# Reworking an antibody Fv against 8-oxo-dGTP diphosphatase

The target is 8-oxo-dGTP diphosphatase from Alphaproteobacteria.

Target sequence: MVQKQIAAGIILHAGKILIGQRKKGKDLEFLWELPGGKLEQGETLQDCLKRELMEEMGLEVKVGSLFMQKAYDYDFGSFVINAFFAETKSFDIPKICEHEQVLWVYPKELLKYEFSPADVPIIKAYINSLEA

Starting antibody, VH and VL, each numbered sequentially from its first residue: VH: DVQLQESGPSLVKPSQTLSLTCSVTGDSVRLQIWSWIRKFPGNRLEYMGYVASDGTTEYNPSLKSRISITRDTSKNQYYLDLNSVTTEDTATYYCANYGLRYWGQGTLVTVSA VL: DIVLTQSPATLSVTPGNSVSLSCRASQSVYTGLHWYQQKSHESPRLLIKAADLRMSGIPSRFSGSGSGTDFTLSINSVETEDFGMYFCQQSWDNPYTFGGGTKLEIK

Structures and binding outcomes alike are computed here, not measured, so experiments might tell a different story.

## Q32R in VH

The first round tested Q32R in CDR-H1. Next to the reference, the Q32R variant was predicted to bind the target about equally well, so the starting design stayed in place. Gln32 had used its side chain to hydrogen-bond the backbone of target Glu29. Arg32 kept that bond, packed against target Glu29 and Phe30, and added a salt bridge with Glu29. Opposite charges suit each other here, yet the extra contacts brought no predicted gain, and the contacts don't show why.

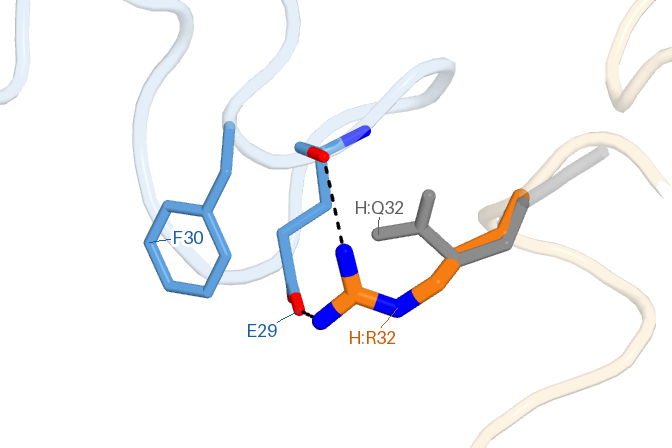
VH Q32R beside target Glu29 and Phe30, with the old side chain in gray, the new one in orange and the target's residues in blue. Dashes in these pictures mark polar contacts in a single prediction; some don't hold up in repeat predictions, and the text doesn't count them.

## S53W, D54P and Y98Q in VH

This round combined S53W and D54P in CDR-H2 with Y98Q in CDR-H3. Versus the reference, the triple variant was probably much the weaker binder, and it was dropped. Ser53 had packed on target Leu28, Asp54 had only grazed Tyr74, and Tyr98 had made light contact with Glu114, Phe115, Pro117 and Val120. The model could not place the variant reliably. A likely contributor is the bulk of tryptophan where a small serine had fitted, but the three changes can't be separated.

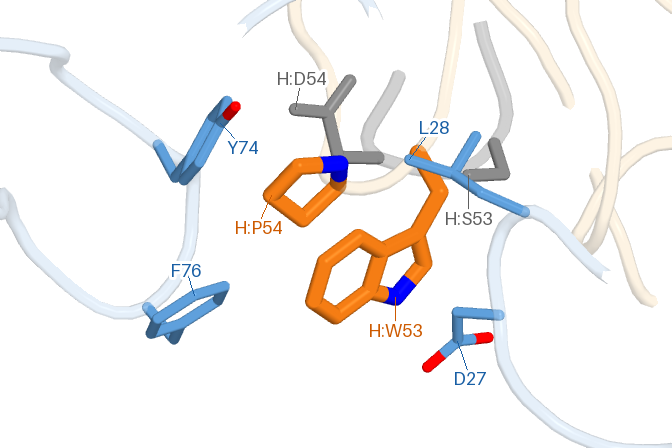
VH S53W and D54P beside target Asp27, Leu28, Tyr74 and Phe76.

## L31E in VH

Next came a single substitution in CDR-H1, L31E. Swapping it in was predicted to leave the antibody a far weaker binder of the target, so the reference was unchanged. Leu31 had packed on target Gly25 and Glu29, while its backbone shared a hydrogen bond with the backbone of Leu28. With Glu31, no dependable interface emerged. The probable reason is charge: the substitution puts a second acid close to target Glu29 and gives up a greasy side chain.

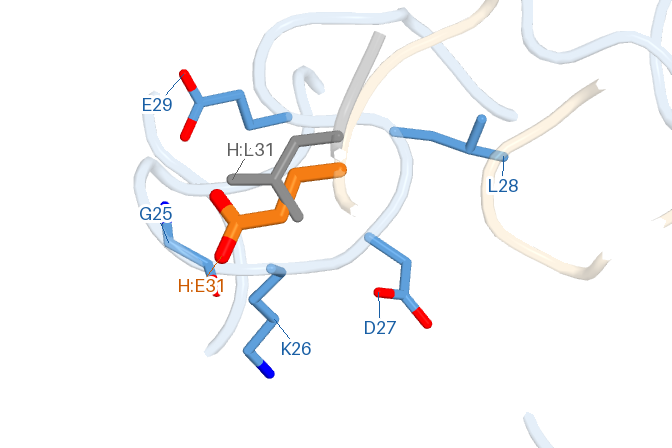
VH L31E beside target Gly25, Lys26, Asp27, Leu28 and Glu29.

## Y30N, K49W and D93Y in VL

Attention moved to the light chain, with Y30N in CDR-L1, K49W in the framework and D93Y in CDR-L3. What this combination did, basically, was reduce predicted binding by a large margin, and the reference stood. Tyr30 had packed on target Ile127 and Glu131 and hydrogen-bonded Asn128. Lys49 had formed a salt bridge with target Glu114, and Asp93 had sat at the edge of Lys124. The variant's pose was too uncertain to read new contacts from. Losing the positive charge opposite Glu114 probably hurt, though the blame can't be divided among the three.

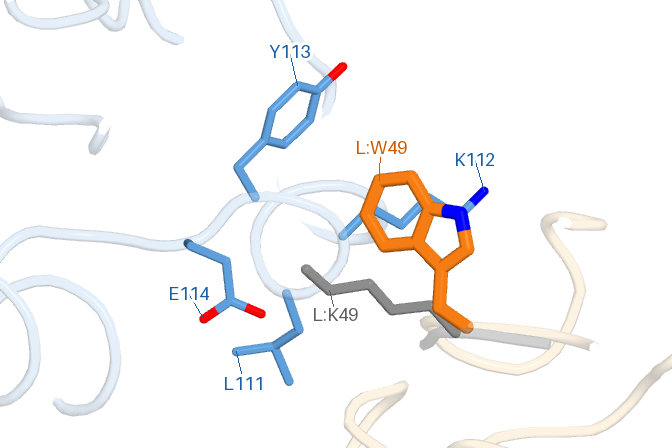
VL K49W, laid onto the earlier design's pose, beside target Leu111, Lys112, Tyr113 and Glu114.

## L31I in VH with L53K and S91A in VL

This round joined L31I in CDR-H1 to L53K in CDR-L2 and S91A in CDR-L3. The predicted effect of the set on binding was strongly unfavorable, and it was not carried forward. VH Leu31 had made the contacts described above. VL Leu53 had packed on target Lys112, and the backbone of VL Ser91 had hydrogen-bonded Lys124. None of these could be traced with confidence in the variant. L53K sets a positive charge near a target lysine, a plausible source of repulsion, but the round doesn't isolate it.

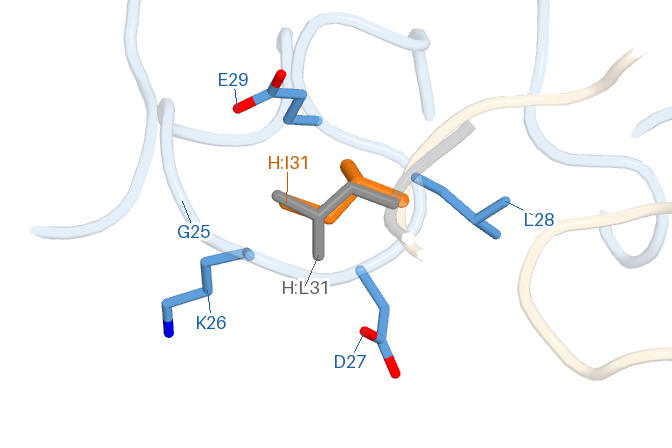
VH L31I, laid onto the earlier design's pose, beside target Gly25, Lys26, Asp27, Leu28 and Glu29.

## Q32H in VH

Position 32 of CDR-H1 was revisited with Q32H. Next to the reference, the Q32H variant was predicted to bind the target better, and it became the new reference. Gln32 had reached only the backbone of target Glu29; His32 hydrogen-bonded Glu29 and also packed against it. A polar aromatic ring can plausibly do both jobs at once. Arginine had also combined packing with polar contact without a gain, so contacts alone don't explain why histidine came out ahead.

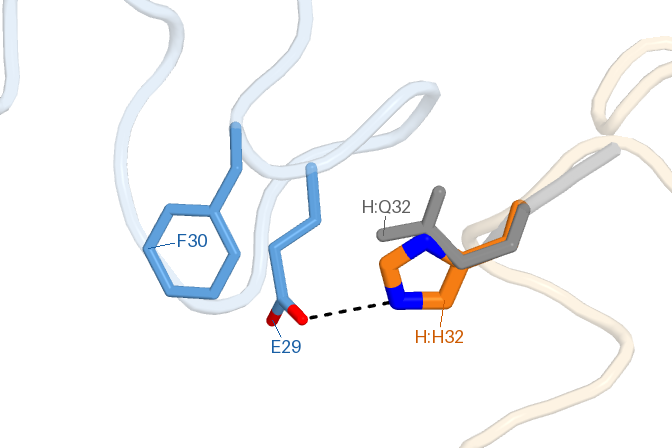
VH Q32H beside target Glu29 and Phe30.

## T31Y in VL

T31Y, in CDR-L1, was tried alone. Versus the reference, the T31Y variant was probably far the weaker binder, so Thr31 was retained. This threonine had only skimmed target Lys108 and Leu111, contributing little direct contact. With tyrosine there, the predicted complex lost its definition. Size is the likeliest problem: a large ring may not fit where a small side chain sat close to the target.

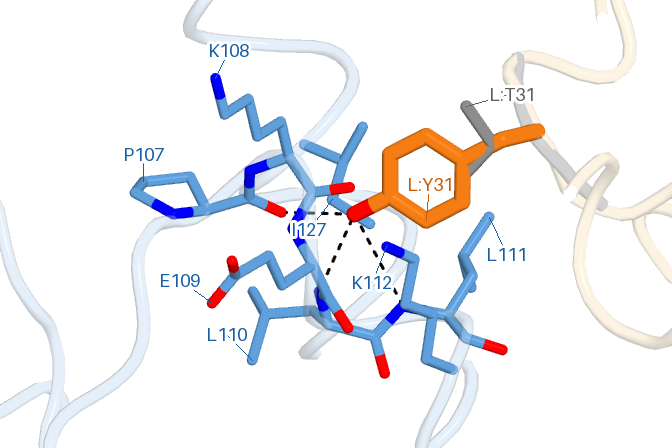
VL T31Y beside target residues Pro107 to Lys112 and Ile127.

## G32N in VL

The neighboring CDR-L1 position was tested next, with G32N. Swapping it in was predicted to leave the antibody a much weaker binder of the target, and Gly32 stayed. Glycine had come near target Leu111 without making a substantial contact. The asparagine variant gave no interface that could be trusted. Glycine has no side chain, so the added polar bulk beside a hydrophobic leucine is a reasonable suspect.

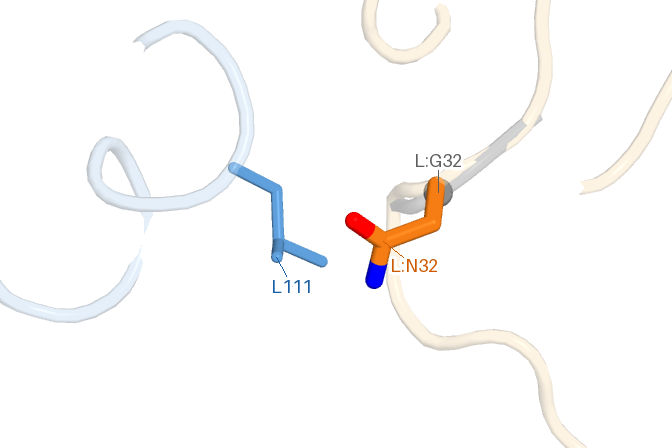
VL G32N, laid onto the earlier design's pose, beside target Leu111.

## S53L in VH

S53L took CDR-H2 position 53 on its own. What S53L did, basically, was reduce predicted binding severely, so the reference kept its serine. In that reference, Ser53 packed on target Leu28 and its side chain hydrogen-bonded the Leu28 backbone. Leucine cannot make that side-chain hydrogen bond, and it is larger. Either difference could account for the loss of a credible pose, even though leucine might have seemed a natural partner for another leucine.

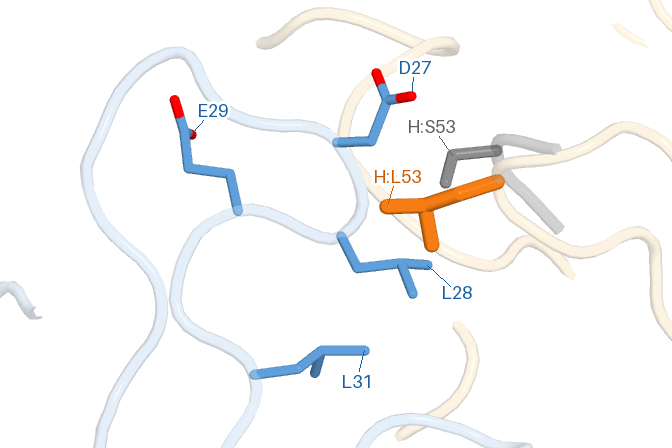
VH S53L, laid onto the earlier design's pose, beside target Asp27, Leu28, Glu29 and Leu31.

## D54S in VH

One residue along CDR-H2, D54S was tested alone. Its predicted effect on binding was null, or close to it, and Asp54 remained in the reference. The aspartate had lightly touched target Tyr74 and Phe76, whereas Ser54 packed on Tyr74. Elsewhere, the hydrogen bond from the backbone of VL Ser91 to target Lys124 disappeared. The small local gain may have been offset by that loss. At the least, the negative charge at position 54 didn't appear essential.

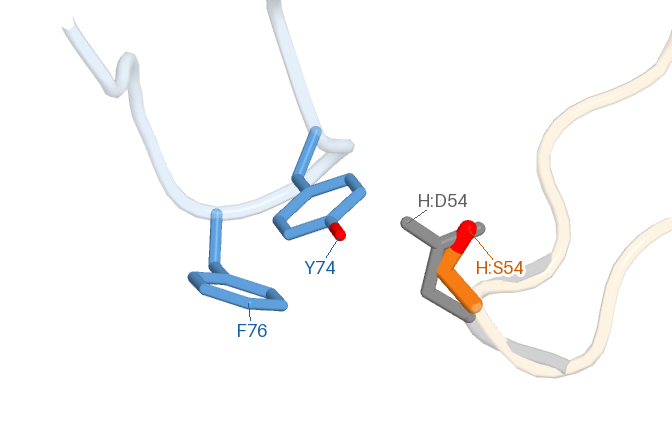
VH D54S beside target Tyr74 and Phe76.

## H32N and G99F in VH with Y30V in VL

This round put H32N in CDR-H1, G99F in CDR-H3 and Y30V in CDR-L1 together. Next to the reference, the combined variant was predicted to bind the target far worse, and all three were discarded. His32 had hydrogen-bonded and packed on target Glu29, Gly99 had brushed Glu114, and VL Tyr30 had packed on Ile127 and Glu131 while hydrogen-bonding Asn128. The new arrangement was unresolved. Valine can't replace tyrosine's side-chain hydrogen bond, which may have mattered, but no single change can be held responsible.

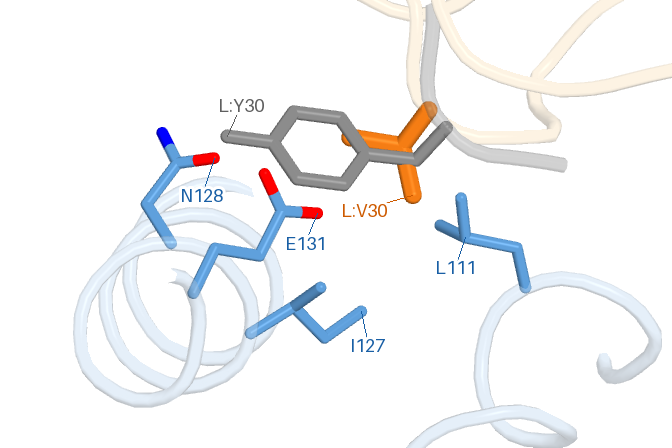
VL Y30V beside target Leu111, Ile127, Asn128 and Glu131.

## S53K in VH with D52Y and W92I in VL

Here S53K in CDR-H2 accompanied D52Y in CDR-L2 and W92I in CDR-L3. Versus the reference, this variant was probably a far weaker binder, and nothing was carried over. VH Ser53 had its contacts with target Leu28, VL Asp52 had a salt bridge with Lys112, and VL Trp92 had packed on Leu111, Lys124 and Ile127, with its backbone hydrogen-bonding Lys124. The model offered no firm replacement for them. D52Y removes the negative charge facing Lys112, a likely cost, though its share is unknown.

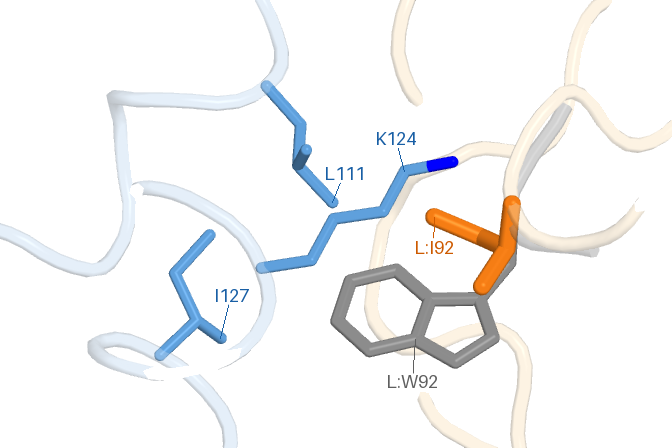
VL W92I, laid onto the earlier design's pose, beside target Leu111, Lys124 and Ile127.

## T31D, W92N and D93S in VL

Three light-chain substitutions followed: T31D in CDR-L1, and W92N and D93S in CDR-L3. Swapping them in was predicted to leave the antibody a far weaker binder of the target, and the reference held. Thr31 and Asp93 had been peripheral, touching Lys108 and Leu111, and Lys124, respectively. Trp92 had been the substantial contact, across Leu111, Lys124 and Ile127. No reliable pose survived. Trading a broad aromatic side chain for a small polar one probably cost packing, although the other two changes may have contributed.

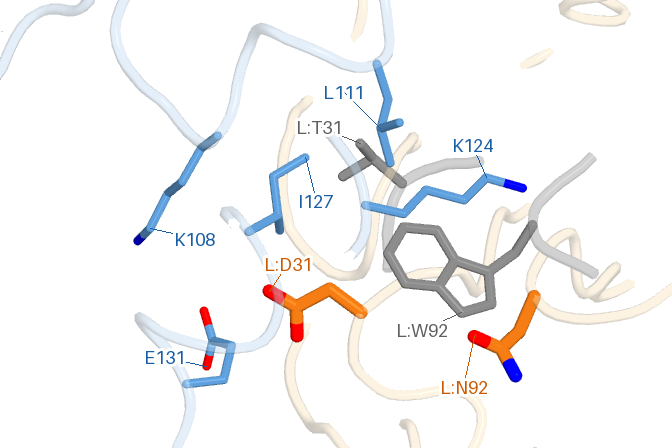
VL W92N and T31D beside target Lys108, Leu111, Lys124, Ile127 and Glu131.

## Y50V and T56I in VH with A50V in VL

This round paired Y50V and T56I in CDR-H2 with A50V in CDR-L2. What the trio did, basically, was reduce predicted binding, plainly but without losing the interface, and the reference survived. VH Val50 lost the light touch Tyr50 had made on target Pro117, and Ile56 only grazed Tyr74, where Thr56 had packed. VL Val50 extended Ala50's packing on Lys112 to Leu111. VH Ser53 gained packing on Asp27, and VL Asp93 a salt bridge with Lys124. Against that, VH Tyr98 lost packing on Leu31, VL Lys49 lost packing on Glu114, and VL Asp52 lost its salt bridge with Lys112. The lost contacts may outweigh the gains.

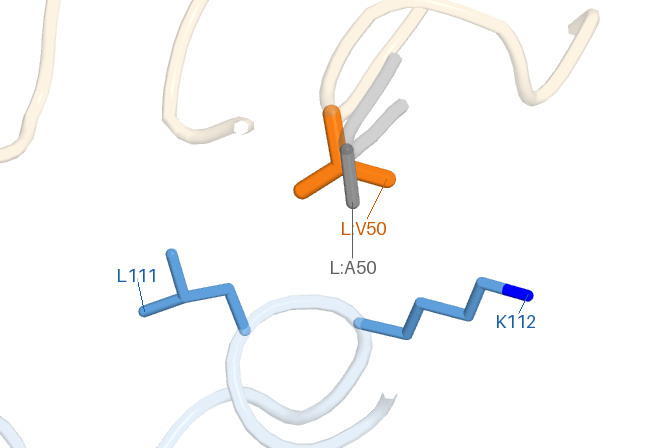
VL A50V beside target Leu111 and Lys112.

## S91D in VL

S91D was a lone change in CDR-L3. Its predicted effect on binding was favorable, and Asp91 entered the reference. The recorded contact was the same before and after: a hydrogen bond from the residue's backbone to target Lys124. The new side chain made no direct contact of its own, so the interface doesn't explain the improvement.

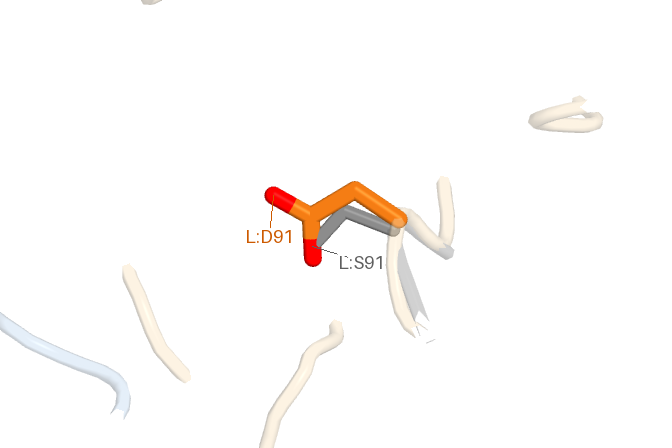
VL S91D, with no target residue close enough to be drawn.

## D54I and T56I in VH with D91F in VL

This round brought D54I and T56I to CDR-H2 and D91F to CDR-L3. Next to the reference, the triple variant was predicted to bind the target better, and it became the new reference. Asp54 had packed on target Phe76; Ile54 packed on Asp27 instead. Thr56 had barely met Tyr74, while Ile56 packed on it. In VL, Asp91's backbone hydrogen bond to Lys124 gave way to Phe91 packing on Leu111. Added hydrophobic contact is the likely theme, but the credit belongs to the set.

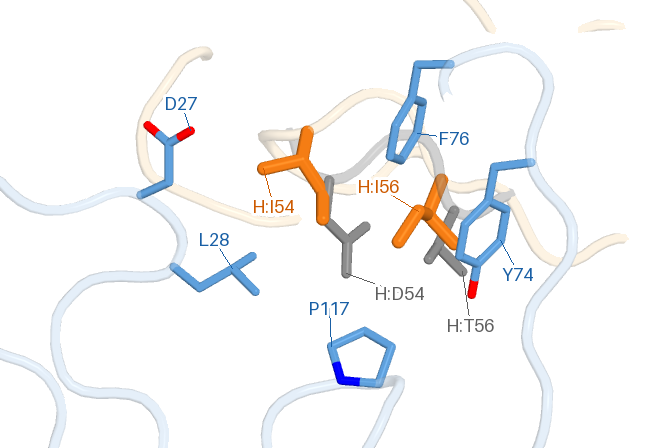
VH D54I and T56I beside target Asp27, Leu28, Tyr74, Phe76 and Pro117.

## The resulting design

The last reference was the best design overall, predicted to bind far better than the starting antibody. It carries Q32H, D54I and T56I in VH and, relative to the start, S91F in VL.

Final antibody, VH and VL: VH: DVQLQESGPSLVKPSQTLSLTCSVTGDSVRLHIWSWIRKFPGNRLEYMGYVASIGITEYNPSLKSRISITRDTSKNQYYLDLNSVTTEDTATYYCANYGLRYWGQGTLVTVSA VL: DIVLTQSPATLSVTPGNSVSLSCRASQSVYTGLHWYQQKSHESPRLLIKAADLRMSGIPSRFSGSGSGTDFTLSINSVETEDFGMYFCQQFWDNPYTFGGGTKLEIK

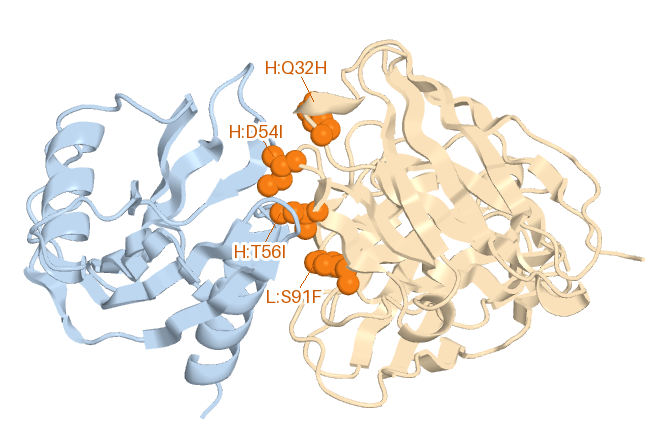
The whole final complex, with the target in pale blue, the antibody in pale orange and the side chains that differ from the start as orange spheres.

## What this target wants from a binder

The predictions favor a heavy chain that fits closely around target residues 25 to 31. VH position 31 should stay leucine: glutamate failed alone, and isoleucine failed in company. At VH 32, histidine facing target Glu29 looks best; arginine was merely neutral. VH 53 should stay small and polar, since leucine failed alone and tryptophan and lysine failed within combinations. VH 54 is more tolerant, accepting serine neutrally and isoleucine in a successful set. Isoleucine at VH 56 is less certain, having appeared in both a losing and a winning combination.

On the light chain, the predictions favor keeping Tyr30 and Trp92 for their broad packing, Lys49 opposite target Glu114, and Asp52 opposite target Lys112. Every set that replaced one of these did worse, though none was tested alone. Thr31 and Gly32 touch little yet tolerated no single replacement tried, so bulk there is best avoided. VL 91 can improve with aspartate, or with phenylalanine as part of the final set. More broadly, matching charges and protecting tight spots looks safer than adding size wherever a contact seems weak.